Side-chain changes in a nanobody against polyhydroxyalkanoic acid synthase

The target is polyhydroxyalkanoic acid synthase from Burkholderia.

Target sequence: MQMSFEYRIHTPPTADAFDAIANMLRQAHGDIDVDPRERRLGIRDAAGGWPLIDLSIEAAGFLLVTTLGPTRNARLDAIGRGLSEIRAPWRIDGA

Starting nanobody: EVQLVESGGGLVQPGGSLRLSCAASGFTFSRDIMSWVRQAPGKGLEWIGRIYRNGNTWYNPSLKSLVTISRDNSKNTLYLQMNSLRAEDTATYYCATLGRVGPNAAVDYWGQGTTVTVSS

Modelled complex:
Amino acid sequence: MQMSFEYRIHTPPTADAFDAIANMLRQAHGDIDVDPRERRLGIRDAAGGWPLIDLSIEAAGFLLVTTLGPTRNARLDAIGRGLSEIRAPWRIDGA
Amino acid sequence: EVQLVESGGGLVQPGGSLRLSCAASGFTFSRDIMSWVRQAPGKGLEWIGRIYRNGNTWYNPSLKSLVTISRDNSKNTLYLQMNSLRAEDTATYYCATLGRVGPNAAVDYWGQGTTVTVSS
Repeated sequence: MQMSFEYRIHTPPTADAFDAIANMLRQAHGDIDVDPRERRLGIRDAAGGWPLIDLSIEAAGFLLVTTLGPTRNARLDAIGRGLSEIRAPWRIDGA
Repeated sequence: EVQLVESGGGLVQPGGSLRLSCAASGFTFSRDIMSWVRQAPGKGLEWIGRIYRNGNTWYNPSLKSLVTISRDNSKNTLYLQMNSLRAEDTATYYCATLGRVGPNAAVDYWGQGTTVTVSS
């Protein structure tokens, strides 16, 4: 029954870009499951089961998959701010 | 349309191993993110893990030492390898994929499941 949304974050997929995204998401969600070597992160819902936010590396950036409702827009805005702070070029669009 | 068919379930002894398969059709398997979930009798759904397009995996920490997810894009097949099985691993196991229903919106599609029973 779960609705998911896919977004592509177009940015050079560097360790710095990943860290910037992770830091912004950590501010909103607390603990996150991070694999910095693979540049992947995940956040499960409060019940500890289902993926709420899922970020994975792709050739031209990152794929974000989320089950968040309207609050997902605030998370995308935060990601953009984090990338701007490290002066990375970025564009986010729906997959 | 999207079809997912799990197989490989059955009776297995404690400590044993089992590999489940999920045959997929009706979508571009190699570009999709796939998941395994399970439901023990009388319990809620439990997420096992996810495999990404590049083969990277993300596991439920409580199951990470027991399972391995893999995919064979040439066969449109997702696998779940389970080792050191215990009675609490008795469940119906489902594979799932995201199906696009709008410009950037998707819904999980699920198979019918395959049942694993761990019993001496």

Every structure and effect described here is predicted, and none rests on a measurement.

Mutant 1. The starting nanobody, numbered sequentially along its chain, is our first template. Y52R replaces its CDR2 residue Tyr52, which lies against target Arg40, Asp54 and Ser56 and hydrogen-bonds to Asp54. Given Y52R, expected binding is greatly diminished. No reliable complex emerges, which suggests that in this template arginine cannot stand in for the ring and its hydroxyl.

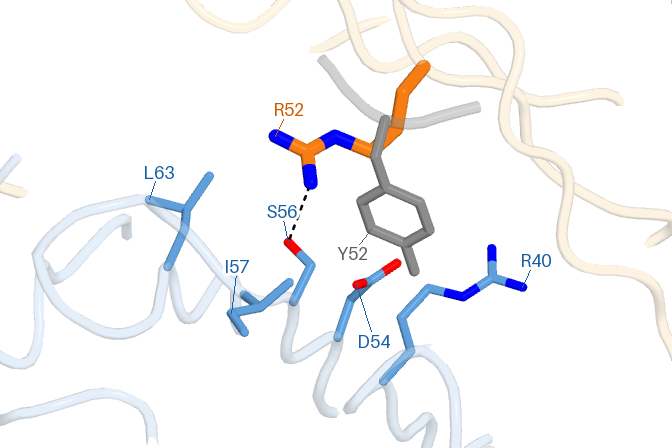
Y52R, with the old side chain in gray, the new one in orange, and target residues including Arg40, Asp54 and Ser56 in blue. Only one of the repeated predictions is pictured each time, with dashes for its possible hydrogen bonds; only those that persist from model to model count as bonds in the text.

Mutant 2. Y52F removes the hydroxyl that bonds to target Asp54, while N104S and A106G shorten CDR3 side chains. Binder Asn104 and Ala106 pair backbone to backbone with target Glu6 and Ser4, respectively, and Asn104 also contacts target Tyr7 and Gly94. Benchmarked against the template, this mutant ranks far lower for predicted binding. Its placement is uncertain, and the effects of the three changes cannot be separated.

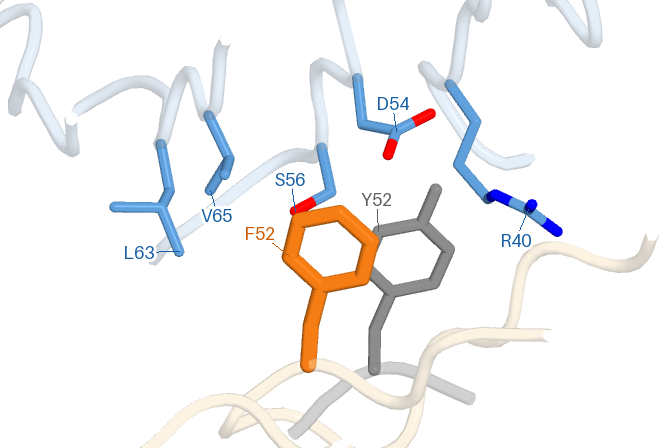
Y52F beside target Arg40, Asp54, Ser56, Leu63 and Val65.

Mutant 3. W58Y alters CDR2 Trp58, which hydrogen-bonds to target Asp33 and covers Arg40, Gly42, Ile43, Arg44, Pro51 and Asp54. One would expect this mutant to bind far more weakly than the template. It has no dependable pose, probably because the smaller tyrosine ring cannot span the surface that the indole covers.

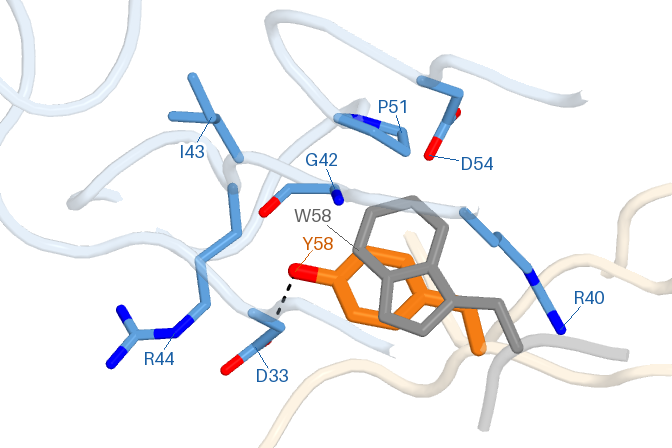
W58Y among target residues including Asp33, Arg40, Arg44 and Pro51.

Mutant 4. Y52A cuts binder Tyr52 back to a methyl group, removing the ring that meets target Arg40, Asp54 and Ser56. In summary, Y52A is a large predicted setback. The complex is poorly defined, and the likely reason is that alanine is too short to reach this target strand.

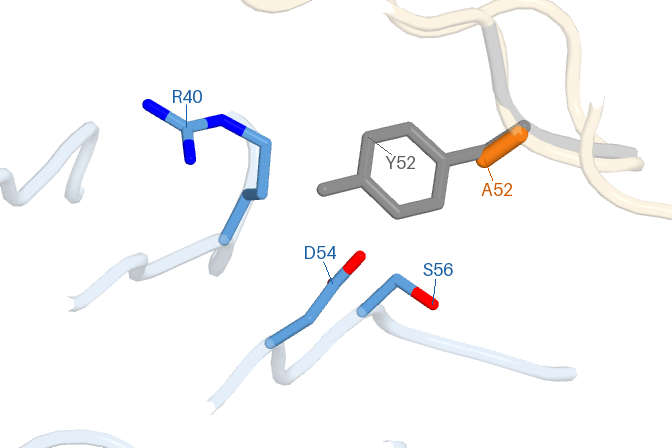
Y52A laid onto the template's pose, with target Arg40, Asp54 and Ser56.

Mutant 5. N104P puts proline where the CDR3 backbone pairs with target Glu6, next to Tyr7 and Gly94. Given this change, modelled binding is sharply diminished, and new contacts cannot be assigned. Proline lacks an amide hydrogen and restricts backbone angles, either of which could disrupt pairing with a strand.

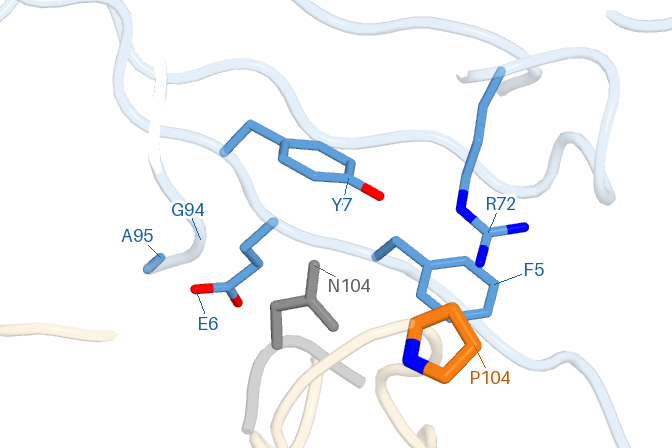
N104P superimposed on the template's pose, near target Glu6, Tyr7 and Gly94.

Mutant 6. R53W, N56E and N104S come together. In CDR2, Arg53 forms a salt bridge with target Glu58 and Asn56 hydrogen-bonds to target Glu38, while CDR3 Asn104 pairs with target Glu6. Against the template, the mutant ranks much lower for computed binding, with no trustworthy pose. A new glutamate near target Glu38 may be repelled, but either of the other changes could also be responsible.

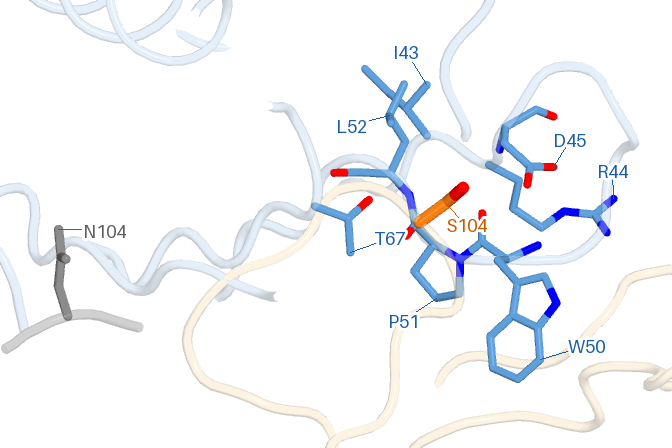
N104S laid onto the template's pose, with target residues including Arg44, Trp50 and Pro51.

Mutant 7. A106L enlarges CDR3 Ala106, which holds target Ser4 through backbone hydrogen bonding. One would expect this mutant to bind more tightly, and it becomes the template. Leu106 keeps the pairing and also rests against Ser4. Binder Asn104 gains a hydrogen bond to the target's Gly94 backbone but stops packing against Tyr7, and binder Arg53 and Arg100 lose their links to target Glu58 and Ala95. Added nonpolar cover over the paired strand plausibly outweighs these losses.

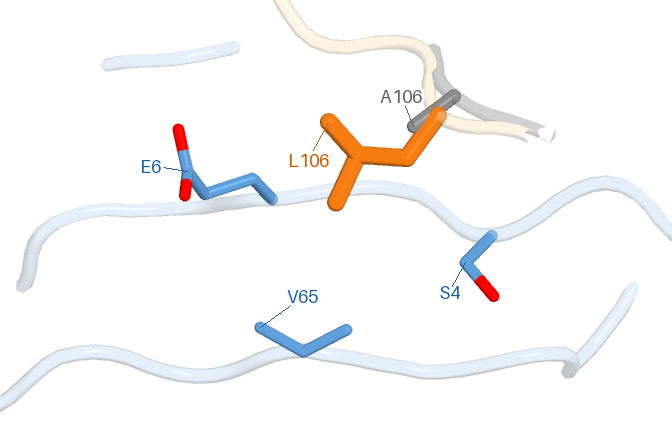
A106L with target Ser4, Glu6 and Val65.

Mutant 8. R50I replaces CDR2 Arg50, which leans on target Pro51 and forms a salt bridge with Asp54. The prediction for R50I is a major setback, with no well-defined complex. Isoleucine is shorter and uncharged, so it probably leaves the target's Asp54 carboxylate without a countercharge in the interface.

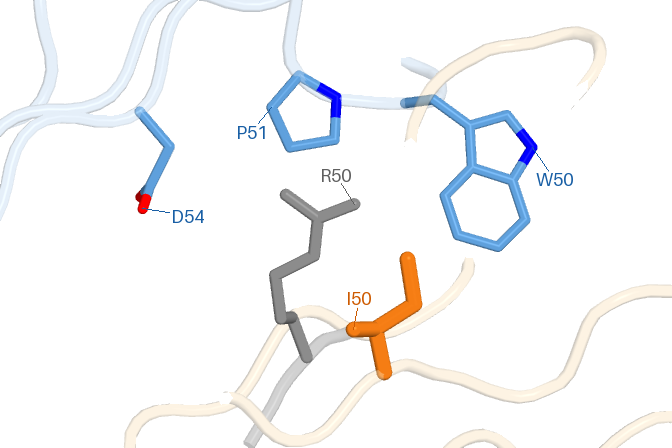
R50I with target Trp50, Pro51 and Asp54.

Mutant 9. A105V adds bulk to CDR3 Ala105, which only grazes target Met3, Ser4 and Phe5. Given A105V, expected binding is essentially unaltered, and the template stays. Val105 settles against Phe5 while binder Tyr52 loses its packing with target Ser56, so a small gain and a small loss may cancel.

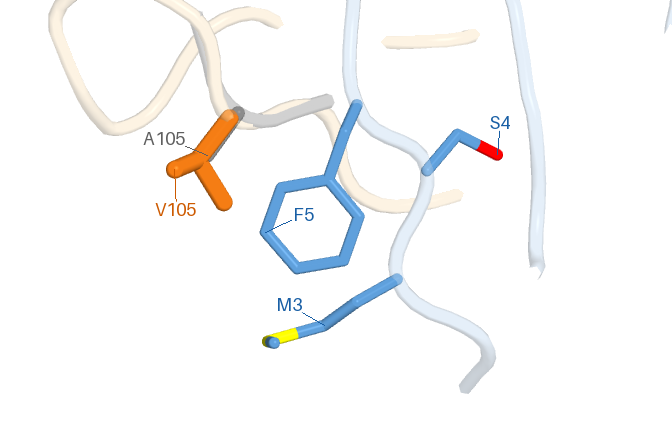
A105V with target Met3, Ser4 and Phe5.

Mutant 10. R53S, N104A and L106A all shorten binder side chains. Arg53 now just brushes target Leu63, Asn104 engages target Glu6 and Gly94, and Leu106 lies along target Ser4. Set against the template, this mutant ranks far lower for predicted binding and cannot be placed reliably. Undoing A106L probably contributes, although no change is isolated here.

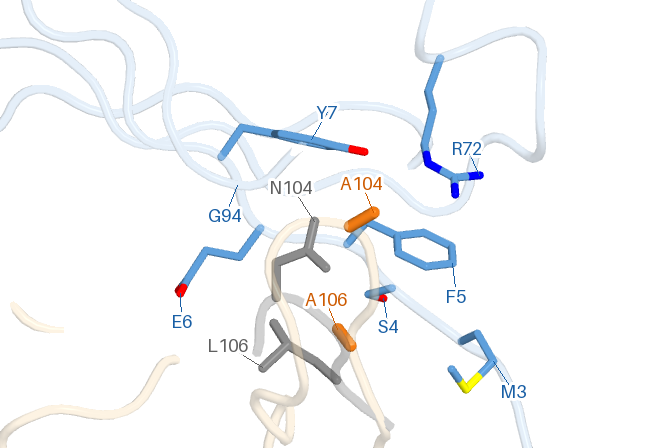
N104A and L106A overlaid on the template's pose, near target Ser4, Glu6 and Gly94.

Mutant 11. Y52R, G99V and A105V are combined. Binder Tyr52 sits on target Arg40, Asp54 and Ser56. In CDR3, Gly99 has no steady target contact and Ala105 skims target Met3 to Phe5. One would expect tighter binding from this mutant, and all three changes enter the template. Arg52 hydrogen-bonds to target Ser56 and forms a salt bridge with Glu58, Val105 meets target Phe5, and Val99 still has no lasting contact. Target Trp50 now touches binder Ser35 instead of Val37 and Leu45. Since Y52R alone is strongly disfavored in the starting design, its effect seems to depend on context: the altered CDR3 may seat the nanobody so that arginine fits.

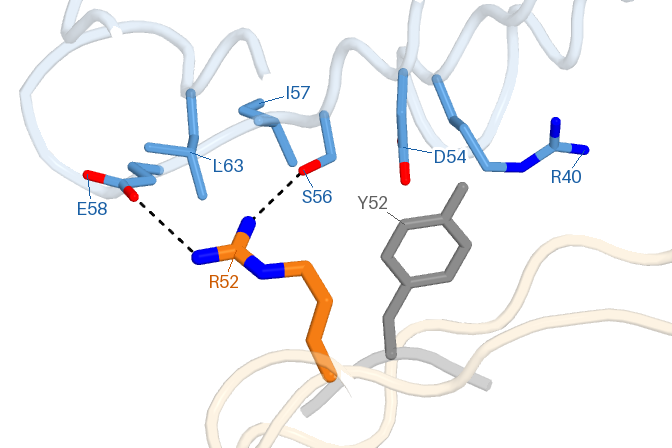
Y52R among target residues including Asp54, Ser56, Glu58 and Leu63.

Mutant 12. N56S shortens CDR2 Asn56, now in only faint contact with target Glu38. In sum, the change is predicted to be neutral, and it is not kept. Ser56 hydrogen-bonds to target Arg40 through backbone and side chain, but binder Thr57 loses its bond to Arg40 and Arg52 its salt bridge to target Glu58. This looks like an even exchange of polar contacts.

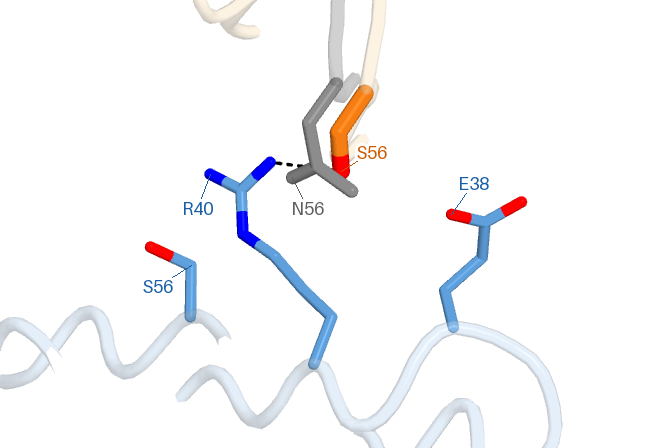
N56S with target Glu38, Arg40 and Ser56.

Mutant 13. R52Y, N104G and V105G affect CDR2 and CDR3 together. Binder Arg52 reaches target Ser56 and Glu58, Asn104 meets target Glu6 and Gly94, and Val105 touches target Phe5. Given these changes, computed binding is greatly diminished, and no credible pose results. Adjacent glycines may make the pairing segment too flexible, though the return to tyrosine could also matter.

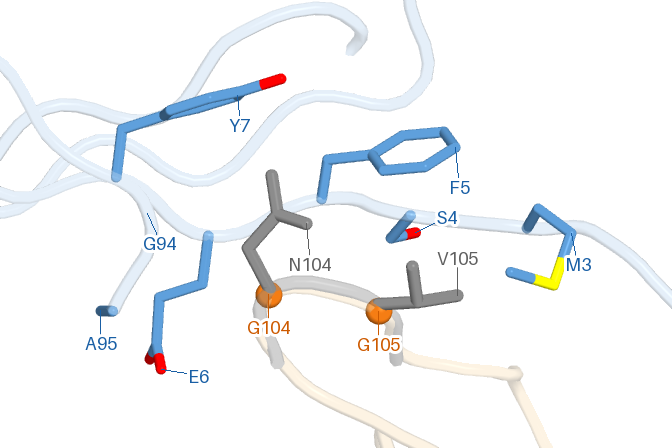
N104G and V105G near target Phe5, Glu6, Tyr7 and Gly94.

Mutant 14. N104Y replaces CDR3 Asn104, which pairs with target Glu6 and both touches and hydrogen-bonds to Gly94. Benchmarked against the template, the mutant ranks higher for predicted binding and takes its place. Tyr104 keeps the Glu6 pairing and the Gly94 packing, though not the hydrogen bond to Gly94, and binder Arg52 gains packing against target Glu58. A broad ring may suit this surface better than a small amide, but the contacts explain the gain only in part.

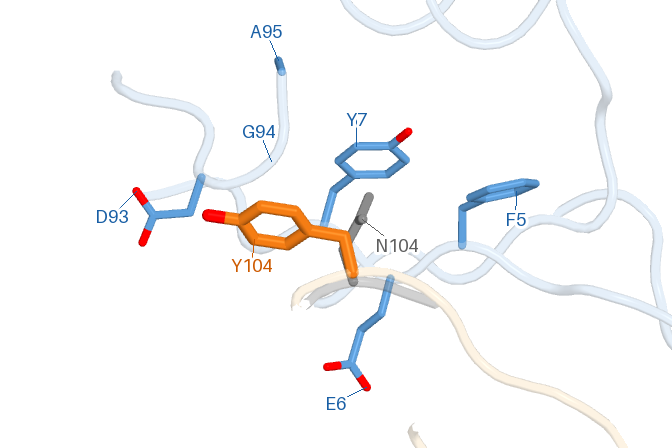
N104Y near target Glu6, Tyr7, Asp93 and Gly94.

Mutant 15. V105A trims the CDR3 valine that rests on target Phe5. One would expect this mutant to bind more weakly than the template, so valine stays. Ala105 still reaches Phe5, but binder Ile33 and Arg52 lose packing against target Trp50 and Glu58, respectively. Valine's branched side chain favors an extended backbone and may steady the loop. The neutral result of mutant 9 suggests that this benefit depends on the surrounding residues.

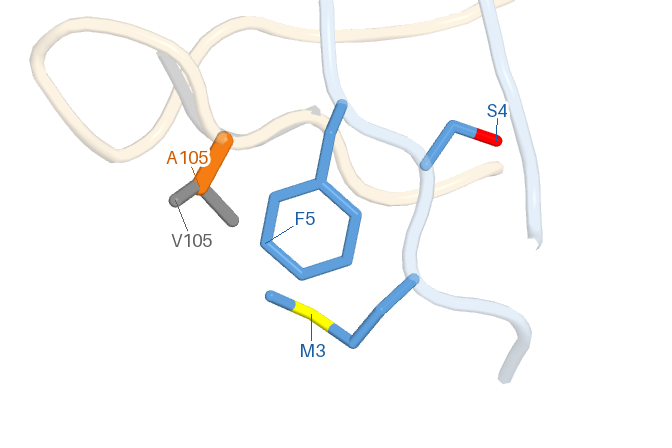
V105A with target Met3, Ser4 and Phe5.

Mutant 16. R100S removes a CDR3 arginine that forms a salt bridge with target Glu6 but also lies near the positive Arg8. Overall, R100S is a neutral change in the prediction, and the template keeps arginine. Ser100 makes no persistent target contact, so the lost attraction and the relieved repulsion may roughly balance.

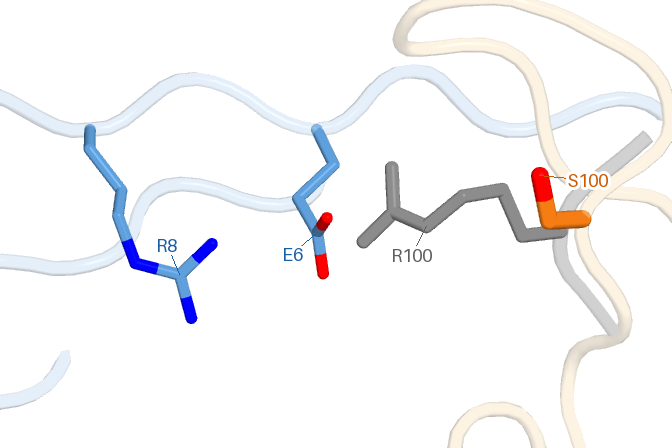
R100S with target Glu6 and Arg8.

Mutant 17. T57E puts a negative charge at CDR2 Thr57, whose backbone hydrogen-bonds to target Arg40. Given T57E, expected binding is about the same, and threonine is retained. Glu57 makes only glancing contact with Arg40 and forms no salt bridge, perhaps because the side chain points away.

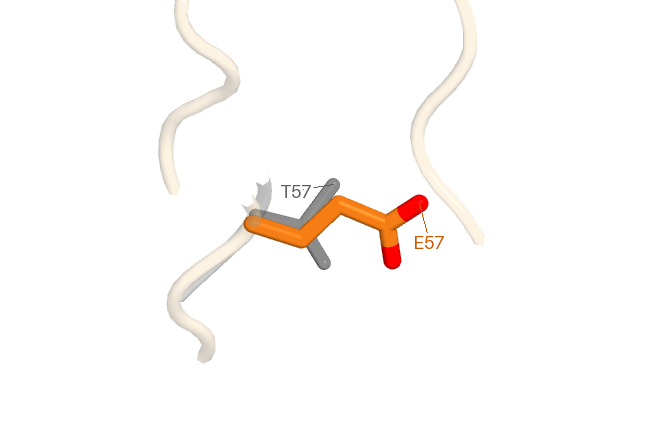
T57E, with no target residue close enough to be drawn.

The best design overall is mutant 14. It carries Y52R, G99V, N104Y, A105V and A106L, has a confidently modelled interface, and is predicted to bind far better than the starting nanobody.

Final sequence: EVQLVESGGGLVQPGGSLRLSCAASGFTFSRDIMSWVRQAPGKGLEWIGRIRRNGNTWYNPSLKSLVTISRDNSKNTLYLQMNSLRAEDTATYYCATLVRVGPYVLVDYWGQGTTVTVSS

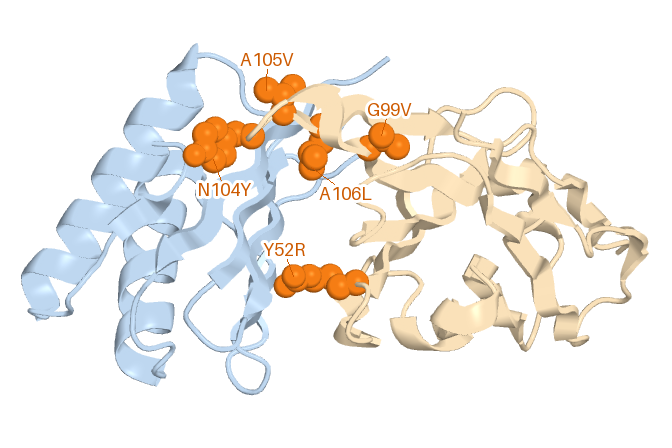
The whole final complex, with the target in pale blue, the binder in pale orange, and side chains that differ from the start as orange spheres.

For this target, the predictions favor a CDR3 that runs alongside the N-terminal strand, with the backbones of binder positions 104, 106 and 108 paired to target Glu6, Ser4 and Gln2. Substantial side chains suit this segment: tyrosine at 104 against target Gly94, valine at 105 against Phe5, and leucine at 106 over Ser4 and Glu6. Nearby, binder Ile33, Ser35, Ala96 and Leu98 provide a largely nonpolar seat for target Trp50, although no mutant tests them.

In CDR2, the predictions favor tryptophan at 58 to cover the patch around target Gly42 and Pro51, and arginine at 50 to meet target Asp54. Position 52 appears to need a large side chain with a polar tip: tyrosine in the starting context, or arginine alongside the bulkier CDR3. Binder positions 56, 57 and 100 tolerate the single changes tried, without benefit.

The predictions argue against proline at binder position 104, alanine at 52, a smaller ring at 58 and loss of the charge at 50. Every combination that shrinks side chains within positions 104 to 106 also fares badly in the models. Finally, a change is best judged in the template that will carry it, since the same side chain can fare differently once other positions have changed.